# Substitutions in an antibody Fv against phloem sap 13 kDa protein 1

The target was phloem sap 13 kDa protein 1 from Petrosaviidae: MGSFFSSLVTPPPAGDDPNSAVVAAHSKATYDQQWEAAKSSGKLLVIDFSASWCGPCRFIEPAFKEMASRFTDVVFVKIDVDELADVAKTWKVEAMPTFVLAKGGKEVSRVVGAKKDELERKISMYISS

The starting Fv, with each chain numbered sequentially: VH: QVQLQESGPGLVKPSETLSLTCTVSGFSIDQNTWHWVRQAPGKGLEWLGVIYAGQFPDYNTPFTSRLTISVDTSKNQFSLKLSSVTAADTAVYYCARINIISSGHWGQGTLVTVSS VL: EIVLTQSPDFQSVTPKEKVTITCRASQSVKKHLHWYQQKPDQSPKLLIKHASTLESGIPSRFSGSGSGTDFTLTINSLEAEDAATYYCQQYKSPVWTFGQGTKLEIK

Modelled complex:
Amino acid sequence: MGSFFSSLVTPPPAGDDPNSAVVAAHSKATYDQQWEAAKSSGKLLVIDFSASWCGPCRFIEPAFKEMASRFTDVVFVKIDVDELADVAKTWKVEAMPTFVLAKGGKEVSRVVGAKKDELERKISMYISS
Amino acid sequence: QVQLQESGPGLVKPSETLSLTCTVSGFSIDQNTWHWVRQAPGKGLEWLGVIYAGQFPDYNTPFTSRLTISVDTSKNQFSLKLSSVTAADTAVYYCARINIISSGHWGQGTLVTVSS
Amino acid sequence: EIVLTQSPDFQSVTPKEKVTITCRASQSVKKHLHWYQQKPDQSPKLLIKHASTLESGIPSRFSGSGSGTDFTLTINSLEAEDAATYYCQQYKSPVWTFGQGTKLEIK
């Protein structure tokens, strides 16, 4: 019957948790693709700025993955600040973890610190706005 | 302008608790990552620990039972408490903002002597 | 604990010479290594981030290289003001460690 257009959201890069809906952006190109896809679709984008050496980042990671599996209409992206320092600098990330919530091509909120209940509350708030 | 300044007693008796405060201007305590580093006279640098965005501290292994790092958001300060001190804890203590993304900032350091 | 061993412990140097300091990690730290300069009676100053990235305001005569377990700080044309103690520091693990230091003095 002919071809279908696939989803605007690209699949996660190889080498990441295959059971996770979180896109680990290891390059600026991957980050740009996710940014533009979320912007054009009007979906909320949640960017997790973290580092492998950051204890609180490891603490909240299971909750972030769980939220990504449950909020399927939200784009979840993870950035390692050691890999994409320029992106982290652009967003003025000063502590880890930092979660930036963006919609329509602009930041609508952020959560600084491993505050899983606050993060979930803000995600719920900005899905409907 | 960002400034970090250590304060506290310069002399602490053995077995007591060493308590220092770092007062920060130019950045919010609960929006940044903060470190304590010390240096015994004539010796190298020793990392003590970090507190991330006013939450979960990580401590250097020898200090996990004696060290507490905490924040006071209302005063824009973070603090170090090191219990059960001995002469080996005599050092210059530095507070620092060590940021891998932007420039780092260090306090001037304060000497704490542990002596009876 | 990841142990960092610097070499040499001490070096007497002449201005305009090229100076090389090494740092060897007991296990791979990938590129998670910083270099600091500390002058007498001063706080440490960050020179090189993430093995090779020059910190803002640091003269270009300083450079860093390496990955894994072997790292090098190079001063390409030593100036008198570079007399200091230099430390490497790893941040690969949640528990950070410093090397023992390398002291440079001017002849």

All structures, and all gains, losses or ties in binding, were computed rather than measured.

## VH A53P

Predicted affinity rose sharply with VH A53P. In CDR-H2, alanine had only grazed target A95, V112 and G113, whereas proline packed against A95 and V112. VH I101 also gained contact with target M96. The ring probably filled this nonpolar patch better and may have stiffened the loop. The substitution was kept.

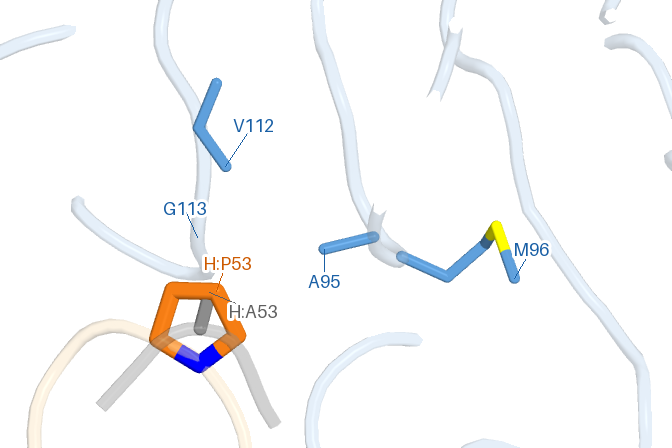
VH A53P beside target A95, M96, V112 and G113, with the old side chain gray, the new one orange and target residues blue. Only one of the repeated predictions is pictured each time, with dashes for its possible hydrogen bonds; the description keeps to bonds found in a majority of the models.

## VH D58E

The candidate adding VH D58E ranked higher and became the best design so far. This CDR-H2 side chain kept its charge but grew longer, brushing target P56 as well as G55. Such faint contacts did not explain the gain.

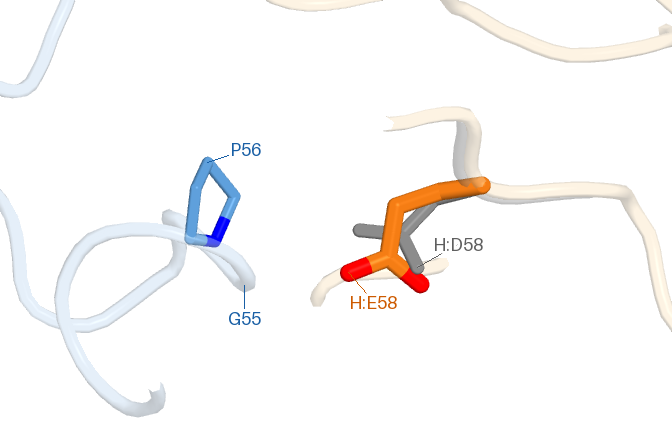
VH D58E near target G55 and P56.

## VH F56I + VH N99K + VL S93M

VH F56I + VH N99K + VL S93M was predicted to bind far worse and was dropped. In CDR-H2, phenylalanine had covered target G55, P56 and F59, but isoleucine reached only P56. The CDR-H3 lysine kept a hydrogen bond to the backbone of target E94 and formed a salt bridge with its side chain. In CDR-L3, methionine lost serine's light touch on target W53. Lost packing may have outweighed the new charge pair.

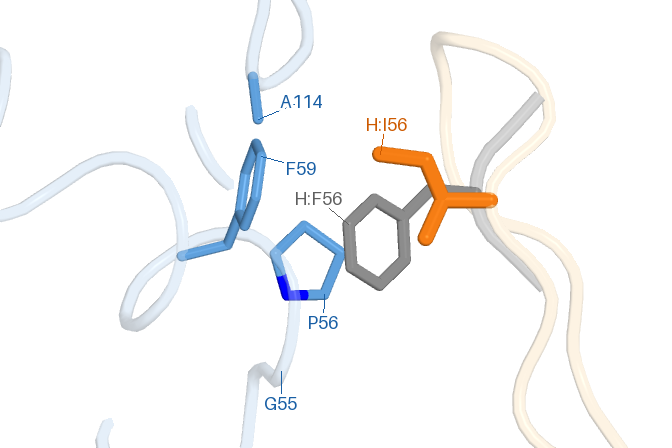
VH F56I with target G55, P56, F59 and A114.

## VH T33V + VH E58D + VH I100V

VH T33V + VH E58D + VH I100V left predicted affinity about unchanged and was not kept. The CDR-H1 valine rested against target A95, which threonine had only grazed, and the CDR-H3 valine preserved packing with target W53. VH Y52 gained contact with that tryptophan, while VL H32 lost its packing with target D82. Because VH E58D undid an earlier gain, opposing effects may have cancelled.

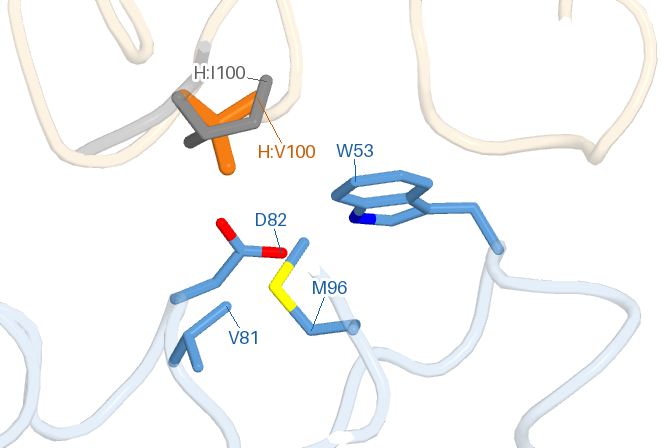
VH I100V with target W53, V81, D82 and M96.

## VH T33E

With VH T33E, predicted affinity fell steeply, so threonine stayed. It had lain lightly against target A95 and M96, whereas glutamate only skimmed target W53. VH P53 lost its packing with target A95 and V112, and VH F56 with target G55, although VH Q55 gained contact with target P56 and F59. A charged group probably suited this largely nonpolar surface poorly.

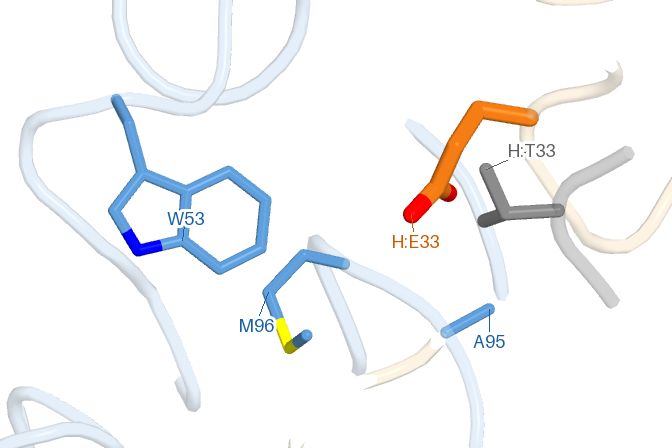
VH T33E near target W53, A95 and M96.

## VL H32L

VL H32L ranked level with the best design so far and was not adopted. Both histidine and leucine at this CDR-L1 position lay against target D82, suggesting that the contact did not require a polar ring.

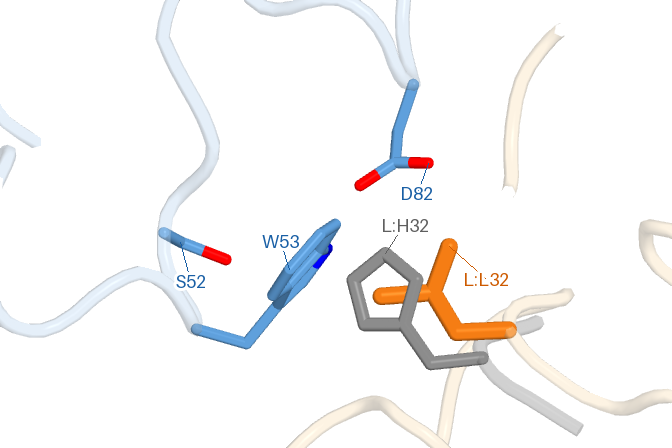
VL H32L beside target S52, W53 and D82.

## VH P53Y + VL H32N + VL K92V

The candidate VH P53Y + VL H32N + VL K92V heavily underperformed in silico and was discarded. Previously, proline had packed with target A95 and V112, histidine with target D82, and the CDR-L3 lysine had brushed target W53. The new complex could not be modelled reliably, so its contacts were unknown. Tyrosine may have been too bulky for proline's site, but its effect was not isolated.

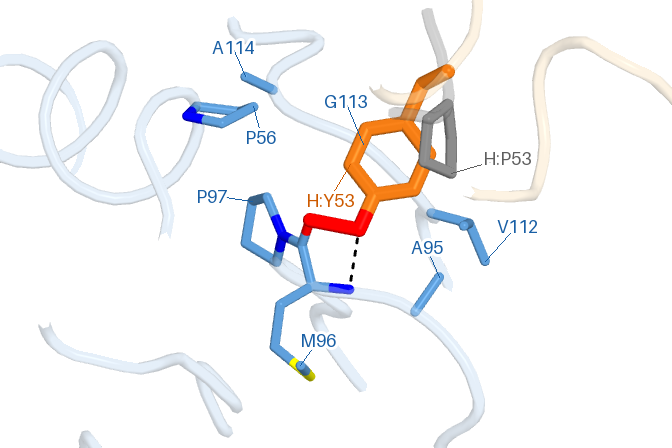
VH P53Y with target residues including A95, M96, V112 and G113.

## VH F56I

On its own, VH F56I ranked lower and was rejected. Contact with target G55, P56 and F59 again shrank to P56 alone, and VH N99 and S102 lost hydrogen bonds to target E94. A broad aromatic ring apparently covered this patch better than a short, branched side chain.

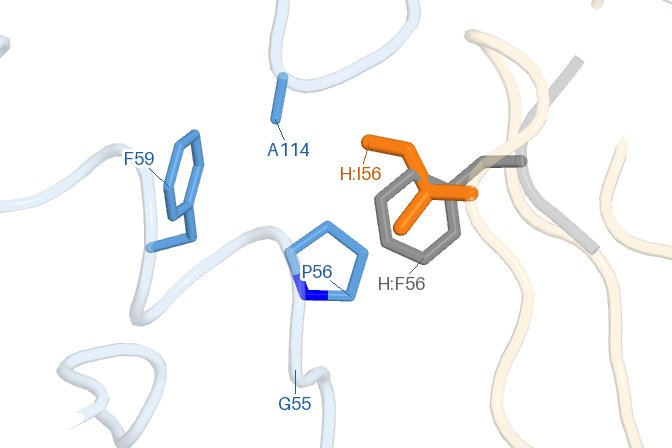
VH F56I near target G55, P56, F59 and A114.

## VH N99S + VH S102N + VL H32L

VH N99S + VH S102N + VL H32L outperformed the best design so far in silico, and all three substitutions were carried forward. In CDR-H3, VH S99 gave up the hydrogen bonds to target E94, while VH N102 bonded to E94 as serine had. Leucine maintained the contact with target D82, and VH Y52 gained packing with target W53. Since VL H32L alone had been neutral, the CDR-H3 pair plausibly contributed, though neither could be credited individually. Hydrogen bonds compete with water, so losing one need not be costly.

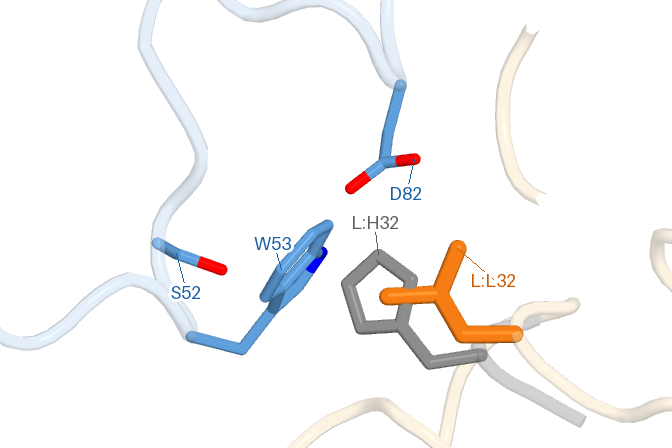
VL H32L with target S52, W53 and D82.

## VH I29V + VH T33E + VL P94M

Predicted affinity fell with VH I29V + VH T33E + VL P94M, and none was retained. VH position 29, in CDR-H1, made no stable target contact before or after. Glutamate packed against target A95 and hydrogen-bonded to the backbone of target M96. The CDR-L3 methionine reached target W53, G55 and R58, where proline had merely brushed W53. However, VH N102 lost its bond to target E94. That loss, or the cost of burying glutamate, may have offset the added contacts.

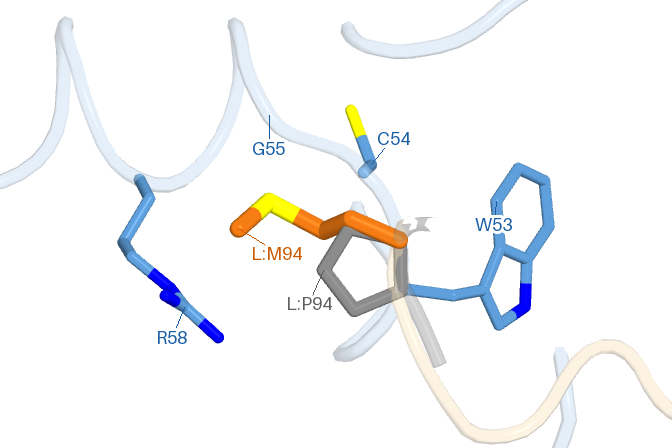
VL P94M beside target W53, C54, G55 and R58.

## VH I100V

VH I100V alone was predicted to bind about equally well, and isoleucine remained. Both side chains sat against target W53, so isoleucine's extra carbon seemed dispensable.

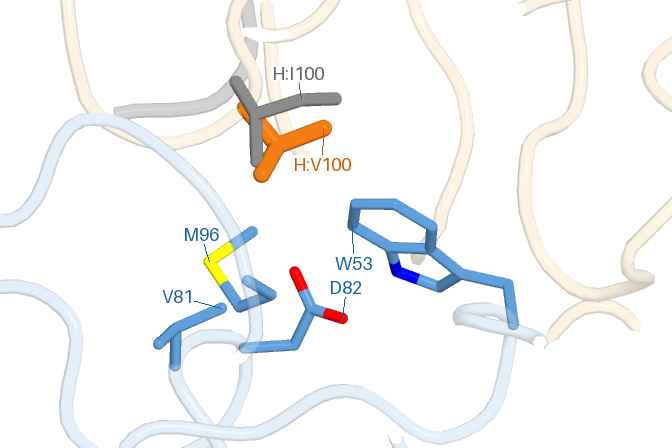
VH I100V near target W53, V81, D82 and M96.

## VH T33E

Made alone on the updated design, VH T33E ranked far lower and was set aside. Threonine had only grazed target A95, whereas glutamate packed against it and bonded to the backbone of target M96. These contacts did not explain the fall. Stripping water from a carboxylate probably cost more than they repaid, consistent with the decline in every candidate carrying this substitution.

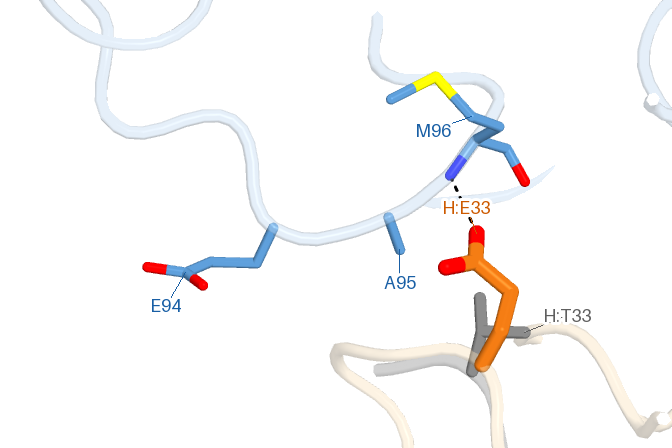
VH T33E with target E94, A95 and M96.

## VH G104S

Predicted affinity held steady with VH G104S, which was not kept. Neither residue at this CDR-H3 position stably touched the target. Elsewhere, VH R97 and N102 lost their links to target E94, while VH N32 gained a hydrogen bond to it and VL H50 gained one to the backbone of target D82. These exchanges may have balanced out.

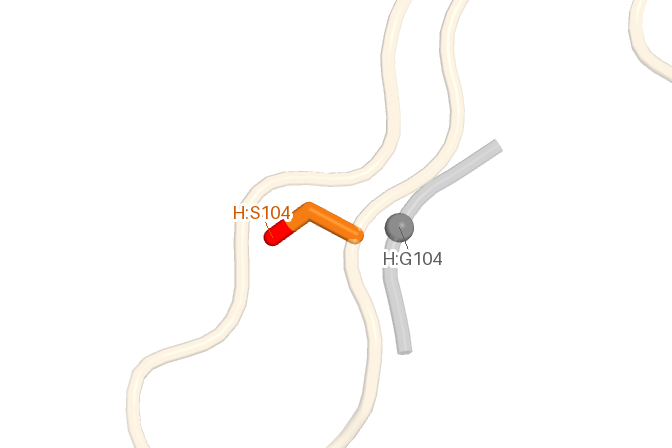
VH G104S, with no target residue close enough to be drawn.

## VL Y91I

VL Y91I was predicted to bind much worse, so tyrosine was retained. Its ring in CDR-L3 had packed against target W53, whereas isoleucine only skimmed target W53 and D82. A new hydrogen bond from VL H50 to target D82 apparently could not replace the aromatic packing.

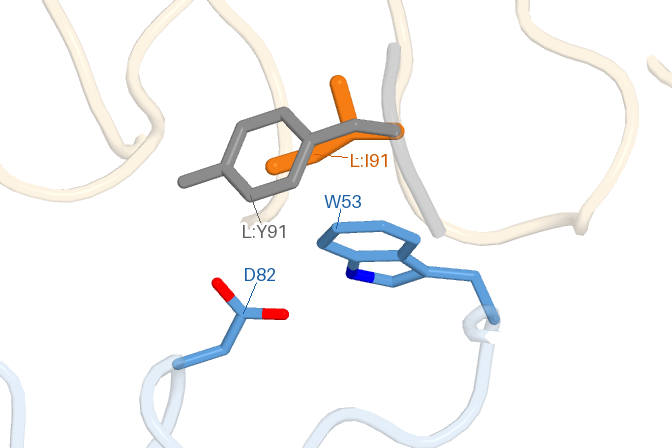
VL Y91I near target W53 and D82, with the old binder laid onto the new pose.

## VH A53P + VH D58E + VH N99S + VH S102N + VL H32L

The best design overall carried these substitutions, ranked far higher than the start and had a confidently predicted interface.

Its sequence: VH: QVQLQESGPGLVKPSETLSLTCTVSGFSIDQNTWHWVRQAPGKGLEWLGVIYPGQFPEYNTPFTSRLTISVDTSKNQFSLKLSSVTAADTAVYYCARISIINSGHWGQGTLVTVSS VL: EIVLTQSPDFQSVTPKEKVTITCRASQSVKKLLHWYQQKPDQSPKLLIKHASTLESGIPSRFSGSGSGTDFTLTINSLEAEDAATYYCQQYKSPVWTFGQGTKLEIK

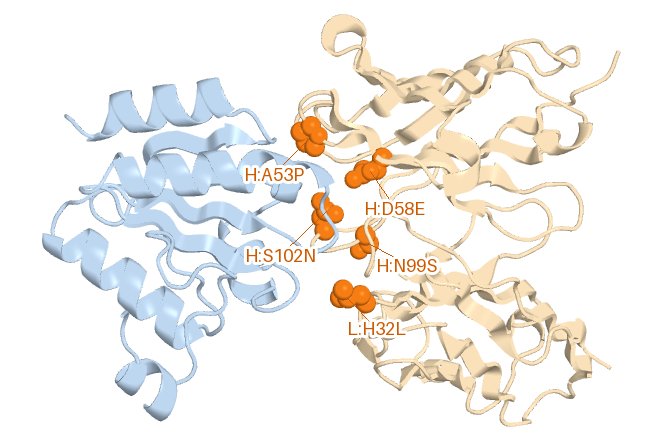
The whole final complex, with the target pale blue, the binder pale orange and side chains that differ from the start as orange spheres.

## What the predictions favored

The predictions favored close nonpolar packing: aromatic rings at VL 91 against target W53 and at VH 56 across target G55, P56 and F59, with proline at VH 53 against target A95 and V112. VH Y52 and VL W96 also met target W53, VH Q31 met target V112, and VH I101 covered target V81, A88, K89 and V93, although these positions were never varied.

Target E94 was paired with a positive charge, VH R97, and a hydrogen-bond donor, VH N102, in a loop with a small serine at VH 99. Glutamate was preferred at VH 58 for unclear reasons. VH 100 accepted isoleucine or valine, and VL 32 histidine or leucine.

The predictions argued against replacing the rings at VH 56 or VL 91 with isoleucine, against glutamate at VH 33 even when it added contacts and, less certainly, against a bulky residue at VH 53.